We begin with an antibody Fv that has no settled way of sitting on its target, a type II toxin-antitoxin system RelE/ParE family toxin from Brevundimonas. All the structures and binding changes here are computed from predicted interfaces rather than measured.

Here is the target: MRQVRWSKEARDAQRDWLDHLEGIDPRLTDRALAENEALSLRAGAGPFRFRPSRWRGLREASLVRWRKIIVFQVLGDEVLIISFYDARQDLTGVQPVPESN

And here is the starting design: VH: EVQLVQSGAEVKKPGASVKVSCKASGYTFTASAMHWVRQAPGQGLEWIGGIDPKDGETKYRRKFQGRVTMTADTSTSTVYMELSSLRSEDTAVYYCTRERPLFGSYRFNYWGQGTLVTVSS VL: DVQVTQSPSSLSASVGDRVTITCRSSQSVTSIFGEDPLSWYLHKPGKAPQLLIYGAEHRKSGVPDRFSGSGSGTDFTLTISSLQPEDFATYYCLQAQNLPGTFGQGTKVEIK

A model of the two together, with the target as the first chain:
Amino acid sequence: MRQVRWSKEARDAQRDWLDHLEGIDPRLTDRALAENEALSLRAGAGPFRFRPSRWRGLREASLVRWRKIIVFQVLGDEVLIISFYDARQDLTGVQPVPESN
Amino acid sequence: EVQLVQSGAEVKKPGASVKVSCKASGYTFTASAMHWVRQAPGQGLEWIGGIDPKDGETKYRRKFQGRVTMTADTSTSTVYMELSSLRSEDTAVYYCTRERPLFGSYRFNYWGQGTLVTVSS
Amino acid sequence: DVQVTQSPSSLSASVGDRVTITCRSSQSVTSIFGEDPLSWYLHKPGKAPQLLIYGAEHRKSGVPDRFSGSGSGTDFTLTISSLQPEDFATYYCLQAQNLPGTFGQGTKVEIK
Repeated sequence: MRQVRWSKEARDAQRDWLDHLEGIDPRLTDRALAENEALSLRAGAGPFRFRPSRWRGLREASLVRWRKIIVFQVLGDEVLIISFYDARQDLTGVQPVPESN
Repeated sequence: EVQLVQSGAEVKKPGASVKVSCKASGYTFTASAMHWVRQAPGQGLEWIGGIDPKDGETKYRRKFQGRVTMTADTSTSTVYMELSSLRSEDTAVYYCTRERPLFGSYRFNYWGQGTLVTVSS
Repeated sequence: DVQVTQSPSSLSASVGDRVTITCRSSQSVTSIFGEDPLSWYLHKPGKAPQLLIYGAEHRKSGVPDRFSGSGSGTDFTLTISSLQPEDFATYYCLQAQNLPGTFGQGTKVEIK
């Protein structure tokens, strides 16, 4: 199983989202956290069954209930989640920045 | 609305045990670990330990290891902390608090009202 | 064992003053995610502690914007930009990277 990491950009986006849910109802936050964790584990588990993203060389997975998309890359023994977007967001001109090492 | 409601004040003699309860509502009980923090008179806050109610796994601060037991009852959404071999220095207000983890940025965002435990001869 | 030391142990200030409290950890508290699980709490006698800042710099919803947190690794700061009468309290930092978590010893803030 690959180790899953999150970029600062993706962590910040998720934090803002979860803080919003917490203000509405902590039980929504609880469910969102559980689904987000499960999706992260699937991304690390391989074989990868997730669709290619709209950005070459990247993959994406959806939290359909929440209309959120994670964008990630596979880096040997790691999976890096590099972006966390709202599925309704206009991403024209947006370019997720993969990490190199 | 998250609520953590603790059991009432207790007076105990040295050498006895005390068991404090913390009933949770307003969130998914198994989604977060529960922690216990105390404050003795004139002292600061001191973390005692925590329990993950999903699997009952516990972690205790070393100075309490062997004297503290934490348990969770998912059917009643209640966490218990039992402290044995009580000493006068165990006199304190005991709080339960829920953690909210996010990428290692853990926080205790909800607290019980506190339970005064007095240990006196 | 991670030790956490707050400074100062107490201070006196006037309404409107800028107040700075520091928290130093004996080990880096930075997680594998690059976050610092360092939080700040306000505590008044007879009440439960109240969360102000989490993740070193993130203000809890509903906390006035005069409270801010900063720092990383081992050195952290809570700043109150303009002290108000209701800010009389003891302030604690907590590191939670290395469980069991460690509270600082507290900083009592008194109005002059």

Antibody residues carry H: for the heavy chain or L: for the light, and residues without a prefix belong to the target. Numbering runs sequentially along each chain and follows no antibody scheme. Each trial is made on, and compared with, the best design so far, which I call the working design.

Trial 1 is H:F103M, exchanging an aromatic ring in CDR-H3 for a flexible side chain. With the pose uncertain, we cannot say what the phenylalanine touches. The mutation is predicted to weaken binding. The variant cannot be placed reliably either, so there are no contacts to explain why.

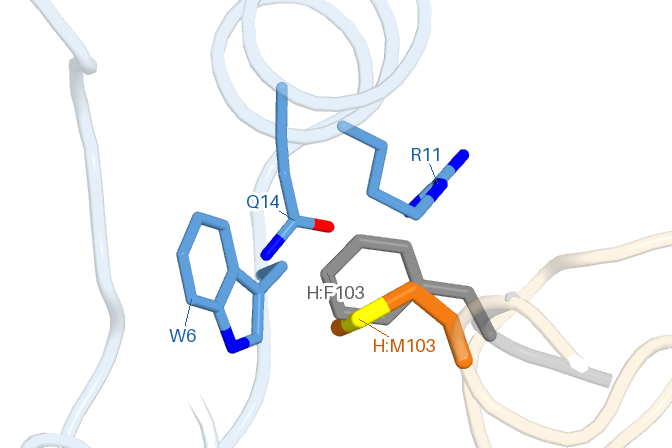
H:F103M near target W6, R11 and Q14, with the old side chain gray, the new one orange and target residues blue. Throughout, dashed lines are the polar contacts of just the one model drawn; only those that persist from model to model count as bonds in the text.

Trial 2 combines H:Y27N in CDR-H1, H:R100V in CDR-H3 and L:Y54W in the framework, all at positions without known partners. It comes out behind in the prediction. The pose stays unresolved, and we cannot separate the effects of losing a ring, removing a charge and enlarging another ring.

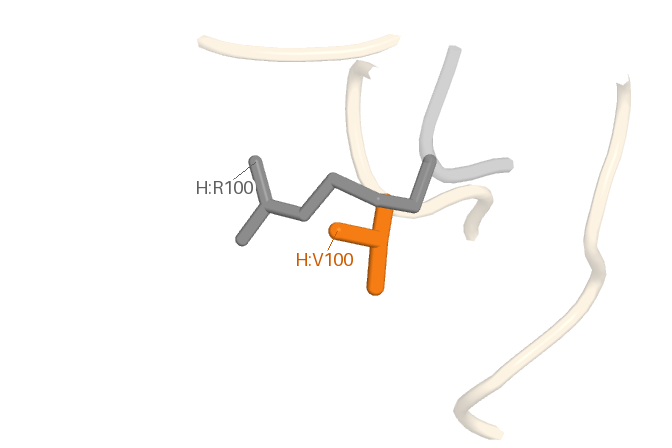
H:R100V, with the old binder laid onto the new pose and no target residue close enough to draw.

In trial 3, L:E35L replaces a CDR-L1 glutamate, its contacts also unknown, with a hydrophobic residue. The variant is inferior by the score. The negative charge may be useful, but we still have no trustworthy pose to check that against.

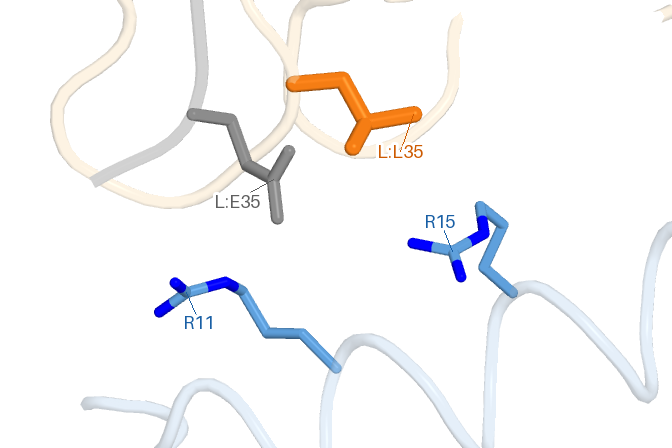
L:E35L with target R11 and R15.

Trial 4 puts a ring into the still unplaced CDR-H3 with H:L102Y. Predicted binding is about the same, so we keep the starting design. The tyrosine finds no consistent partner on the target, which may be why its bulk adds nothing.

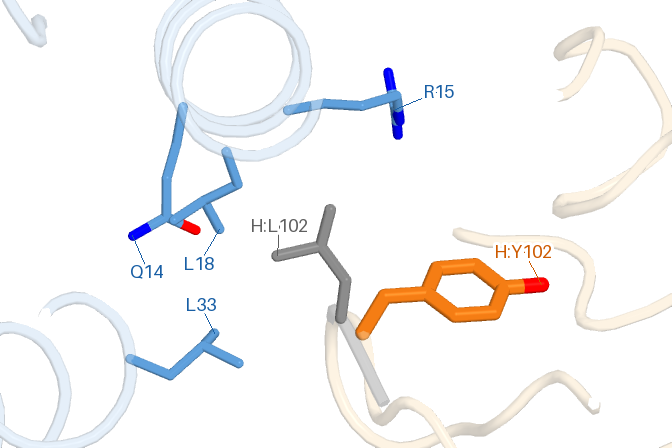
H:L102Y with target Q14, R15, L18 and L33.

Trial 5 changes the same leucine to a small polar residue, H:L102N, alongside H:Y27L in CDR-H1. Neither old residue has contacts we can trust. The pair is predicted to bind better and becomes the working design. Now we have a pose to read: H:L27 grazes R27 and D30, while H:N102 brushes Q14, L18 and L33 on the target's helices. Such faint contacts hardly explain the gain, and neither mutation can take the credit alone.

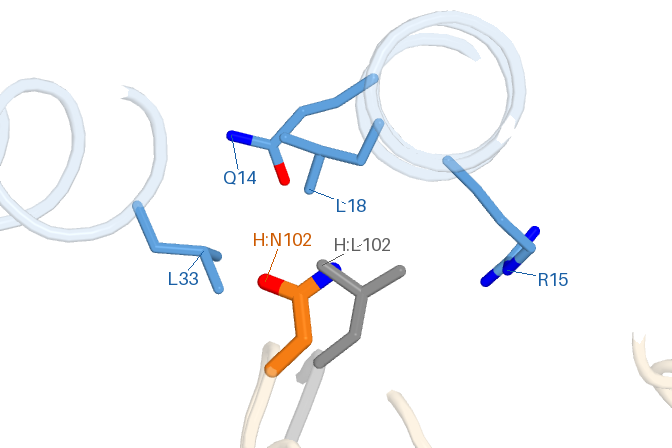
H:L102N with target Q14, R15, L18 and L33.

Trial 6 is H:R100H. In the working design, this CDR-H3 arginine forms salt bridges with E22 and D30 and rests against T29. Histidine comes out far behind in the prediction, and the pose becomes uncertain again. Being shorter and mostly neutral, it probably cannot span the two acids as arginine does.

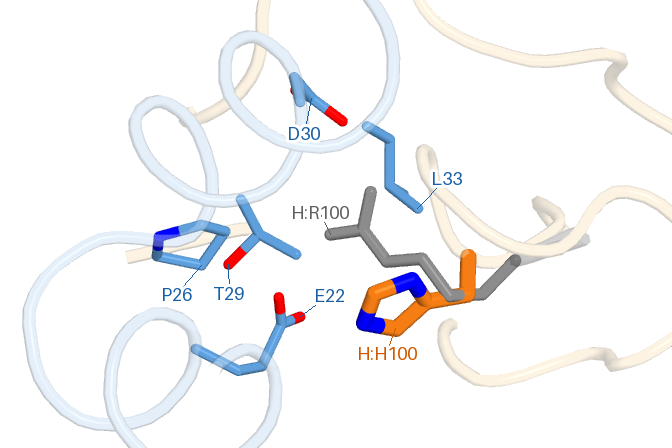
H:R100H laid onto the earlier design's pose, with target E22, P26, T29, D30 and L33.

Trial 7 pairs H:N102L with L:P37S. The asparagine lightly touches Q14, L18 and L33, and the CDR-L1 proline has no lasting target contact. The prediction is essentially level, so the working design stays. The restored leucine lies against R15, while the serine finds no regular partner. Elsewhere, L:F33 gains a backbone hydrogen bond to R11, L:Y54 a hydrogen bond to D19, and L:E57 a salt bridge with K8. Notice that added contacts need not improve a design, and that asparagine at H:102 seems dispensable, at least in this company.

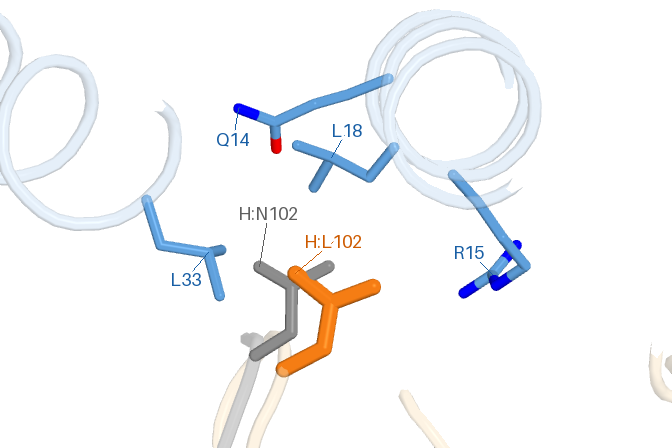
H:N102L with target Q14, R15, L18 and L33.

Trial 8 introduces two tyrosines, H:G26Y and H:R100Y. The CDR-H1 glycine skims P26 and R27, and the arginine bridges E22 and D30. This variant is predicted to bind far worse and has no dependable pose. Losing the arginine's charge is a likely cause, as with histidine, though a ring in place of glycine could contribute.

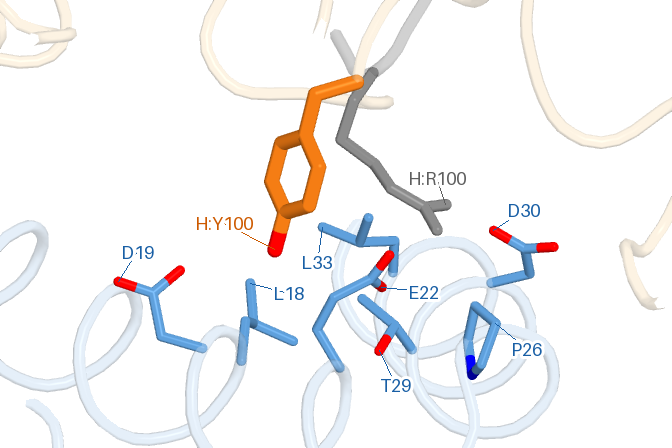
H:R100Y among target residues including E22, T29 and D30.

Trial 9 stays within CDR-H1: H:G26R, H:L27N and H:A31N. The glycine and leucine make glancing contacts around R27, and the alanine sits against D30. Together the mutations are predicted to weaken binding greatly, and the antibody loses its defined position. Perhaps the new arginine is repelled by R27, or asparagine crowds D30 where alanine fits, but the trial isolates neither.

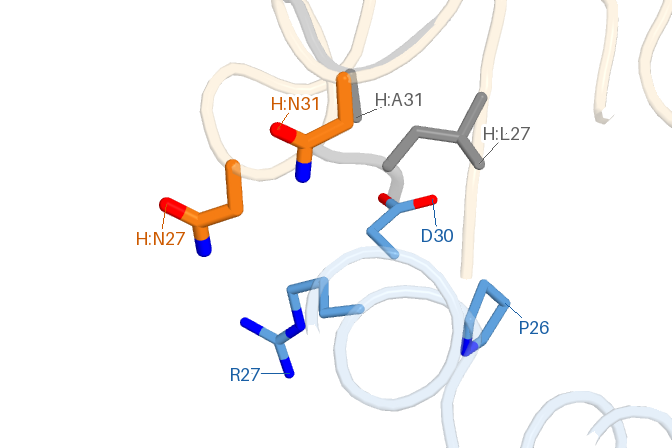
H:A31N and H:L27N with target P26, R27 and D30.

For trial 10 we have H:A31Y, H:N102L and L:I32D. The alanine meets D30, the asparagine brushes Q14, L18 and L33, and the CDR-L1 isoleucine just reaches R5. The result is far inferior by the score, with no reliable pose. Since leucine at H:102 is tolerated in trial 7, suspicion falls more on the bulk at H:31 or the new charge at L:32.

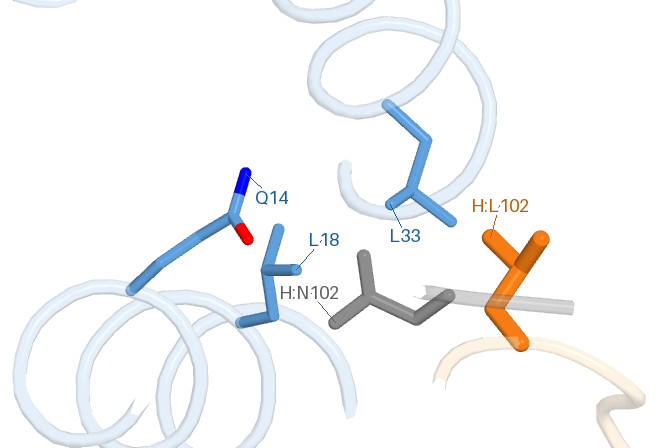
H:N102L with target Q14, L18 and L33.

Trial 11 takes us to the light chain, with L:F33Y and L:D36Y in CDR-L1 and L:P100V in CDR-L3. Of the old residues, only the phenylalanine holds a target contact, against Q3 on a strand. The trio comes out ahead in the prediction, and we carry it forward. L:Y33 now lies against W6 and makes a backbone hydrogen bond to R11, while the other two still lack steady partners.

The heavy chain gains contacts too: H:R100 hydrogen bonds to the backbone of P26, H:P101 settles against L33, and H:N102 hydrogen bonds to R15. It is tempting to credit L:Y33, but the other mutations could help by shaping the loops.

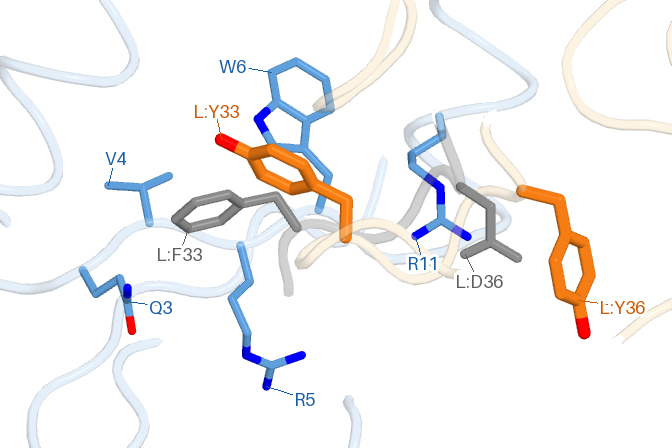
L:F33Y and L:D36Y with target Q3, V4, R5, W6 and R11.

Trial 12 makes H:T28H and H:R100K. The CDR-H1 threonine nestles against D30 and hydrogen bonds to it through both backbone and side chain. The arginine engages E22, D30, T29 and the P26 backbone. The variant is predicted to bind worse.

Histidine keeps the packing and backbone bond but loses the side-chain bond, and lysine retains only the E22 salt bridge. L:Y33 gains packing against R11, but H:F103 comes away from W6 and R11, and H:N102 loses its bond to R15. Positive charge alone seems unable to replace arginine's broad, branched tip, although the threonine mutation may share the cost.

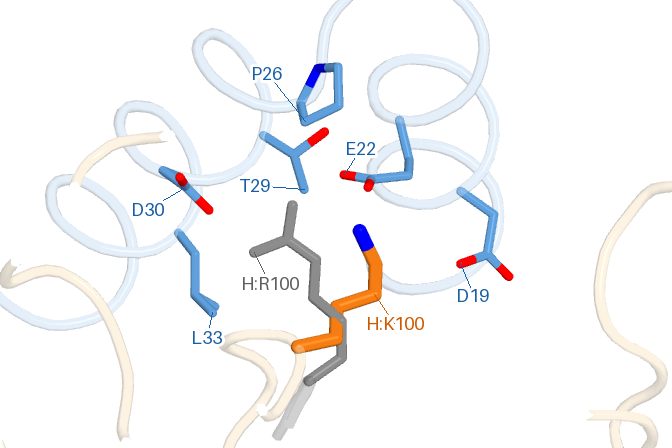
H:R100K among target residues including E22, P26, T29 and D30.

Trial 13 is H:P101N, replacing the CDR-H3 proline that rests on L33. It is predicted to strengthen binding and joins the working design. The asparagine only grazes L33. L:Y33 gains contact with R5, while the hydrogen bonds from H:R100 to P26 and from H:N102 to R15 disappear. Those contacts do not readily explain the gain; one possibility is that the loop sits more comfortably without proline's constraint.

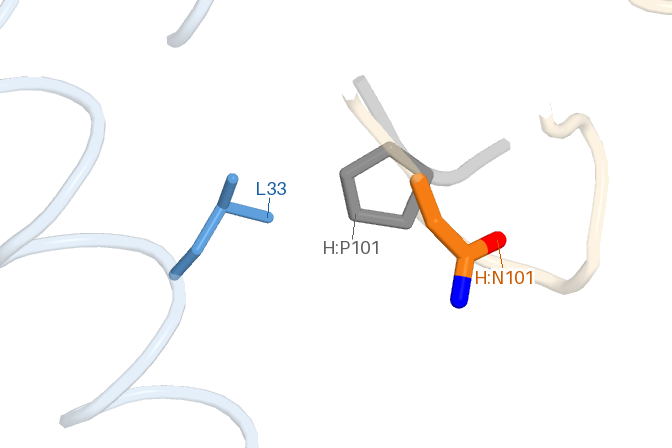
H:P101N beside target L33.

Trial 14 combines H:N101P with L:P37S in CDR-L1 and L:A96L in CDR-L3. The asparagine has its light touch on L33, and neither light-chain residue consistently meets the target. The combination falls far behind in the prediction. Proline only skims L33, and the serine and leucine gain no steady partners. L:Y54 picks up a hydrogen bond to D19, but H:R98 loses its salt bridge with D30 and L:Y33 leaves R5. Undoing the previous gain probably accounts for part of this, and the light-chain mutations may act indirectly.

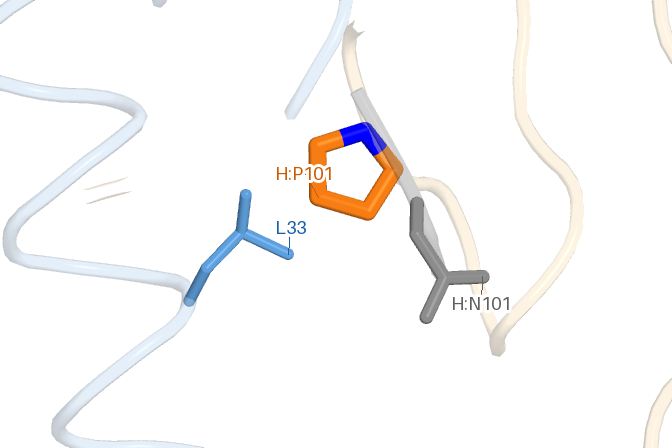
H:N101P beside target L33.

In trial 15, L:Y54R changes a framework tyrosine that lies against R15. The mutation is predicted to weaken binding sharply. The new arginine still contacts R15 and even forms a salt bridge with D19, but it brings two positive charges together. The pose shifts, breaking the salt bridges from H:R98 to D30 and from L:E35 to R11, along with the contact between H:F103 and R11. Repulsion and the resulting displacement probably outweigh the new bridge.

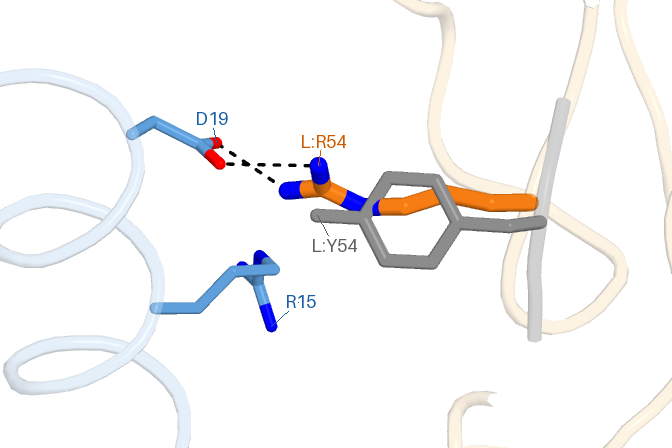
L:Y54R with target R15 and D19.

Trial 16 joins H:G26T with H:F103D. The glycine brushes D25, P26 and R27, while the phenylalanine fits against W6, R11 and Q14. By the score this design is far inferior, and its pose is no longer clear. Aspartate likely cannot replace the ring's broad packing surface, which fits the setback with methionine in trial 1, though the glycine mutation may matter too.

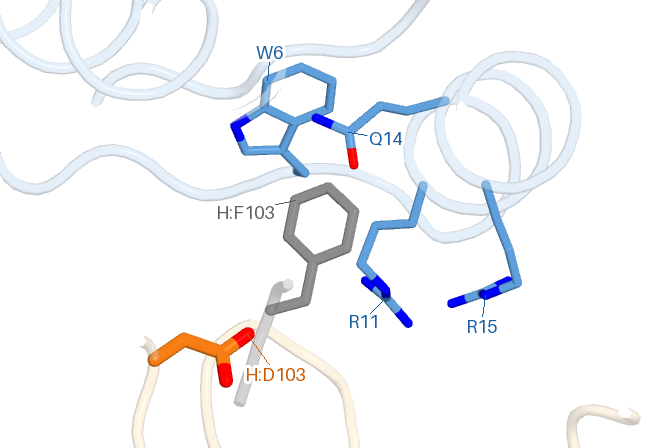
H:F103D laid onto the earlier design's pose, with target W6, R11, Q14 and R15.

The best design, then, is the one from trial 13, carrying H:Y27L, H:P101N, H:L102N, L:F33Y, L:D36Y and L:P100V. It is predicted to bind far better than the start, with moderate confidence in the modelled interface.

Here is its sequence: VH: EVQLVQSGAEVKKPGASVKVSCKASGLTFTASAMHWVRQAPGQGLEWIGGIDPKDGETKYRRKFQGRVTMTADTSTSTVYMELSSLRSEDTAVYYCTRERNNFGSYRFNYWGQGTLVTVSS VL: DVQVTQSPSSLSASVGDRVTITCRSSQSVTSIYGEYPLSWYLHKPGKAPQLLIYGAEHRKSGVPDRFSGSGSGTDFTLTISSLQPEDFATYYCLQAQNLVGTFGQGTKVEIK

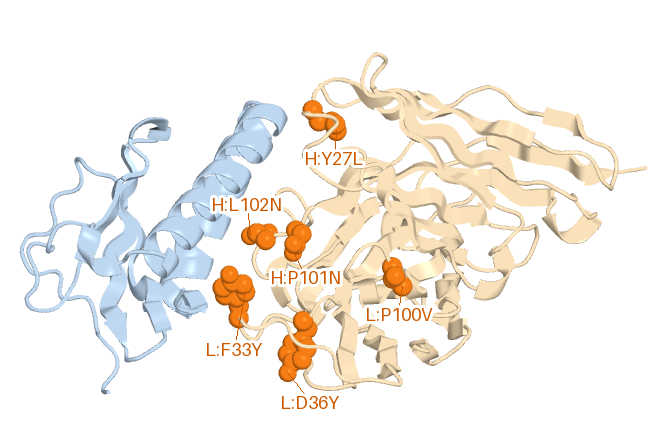
The final complex, with the target pale blue, the binder pale orange and side chains that differ from the start as orange spheres.

So what does this target want? At its acidic patch, E22 and D30, the predictions favor positive charge and hydrogen bond donors, above all an arginine at H:100 that reaches both acids. H:R98, H:T28 and the small H:A31 gather around D30, while H:Y110 hydrogen bonds to E22.

Around W6, R11 and R15, they favor aromatic rings and a complementary negative charge. H:F103 and L:Y33 lie against W6 and R11, L:Y54 and L:H58 meet R15, and L:E35 bridges both arginines. Between the patches, asparagine is preferred to proline at H:101. H:N102 ends up hydrogen bonded to Q14 and resting on L33, though that position appears more tolerant.

The predictions argue against replacing H:R100, removing the ring at H:103 or the acid at L:35, and putting a positive charge beside R15. They also suggest caution about enlarging H:G26 or H:A31, although that evidence comes only from mutations made in combination.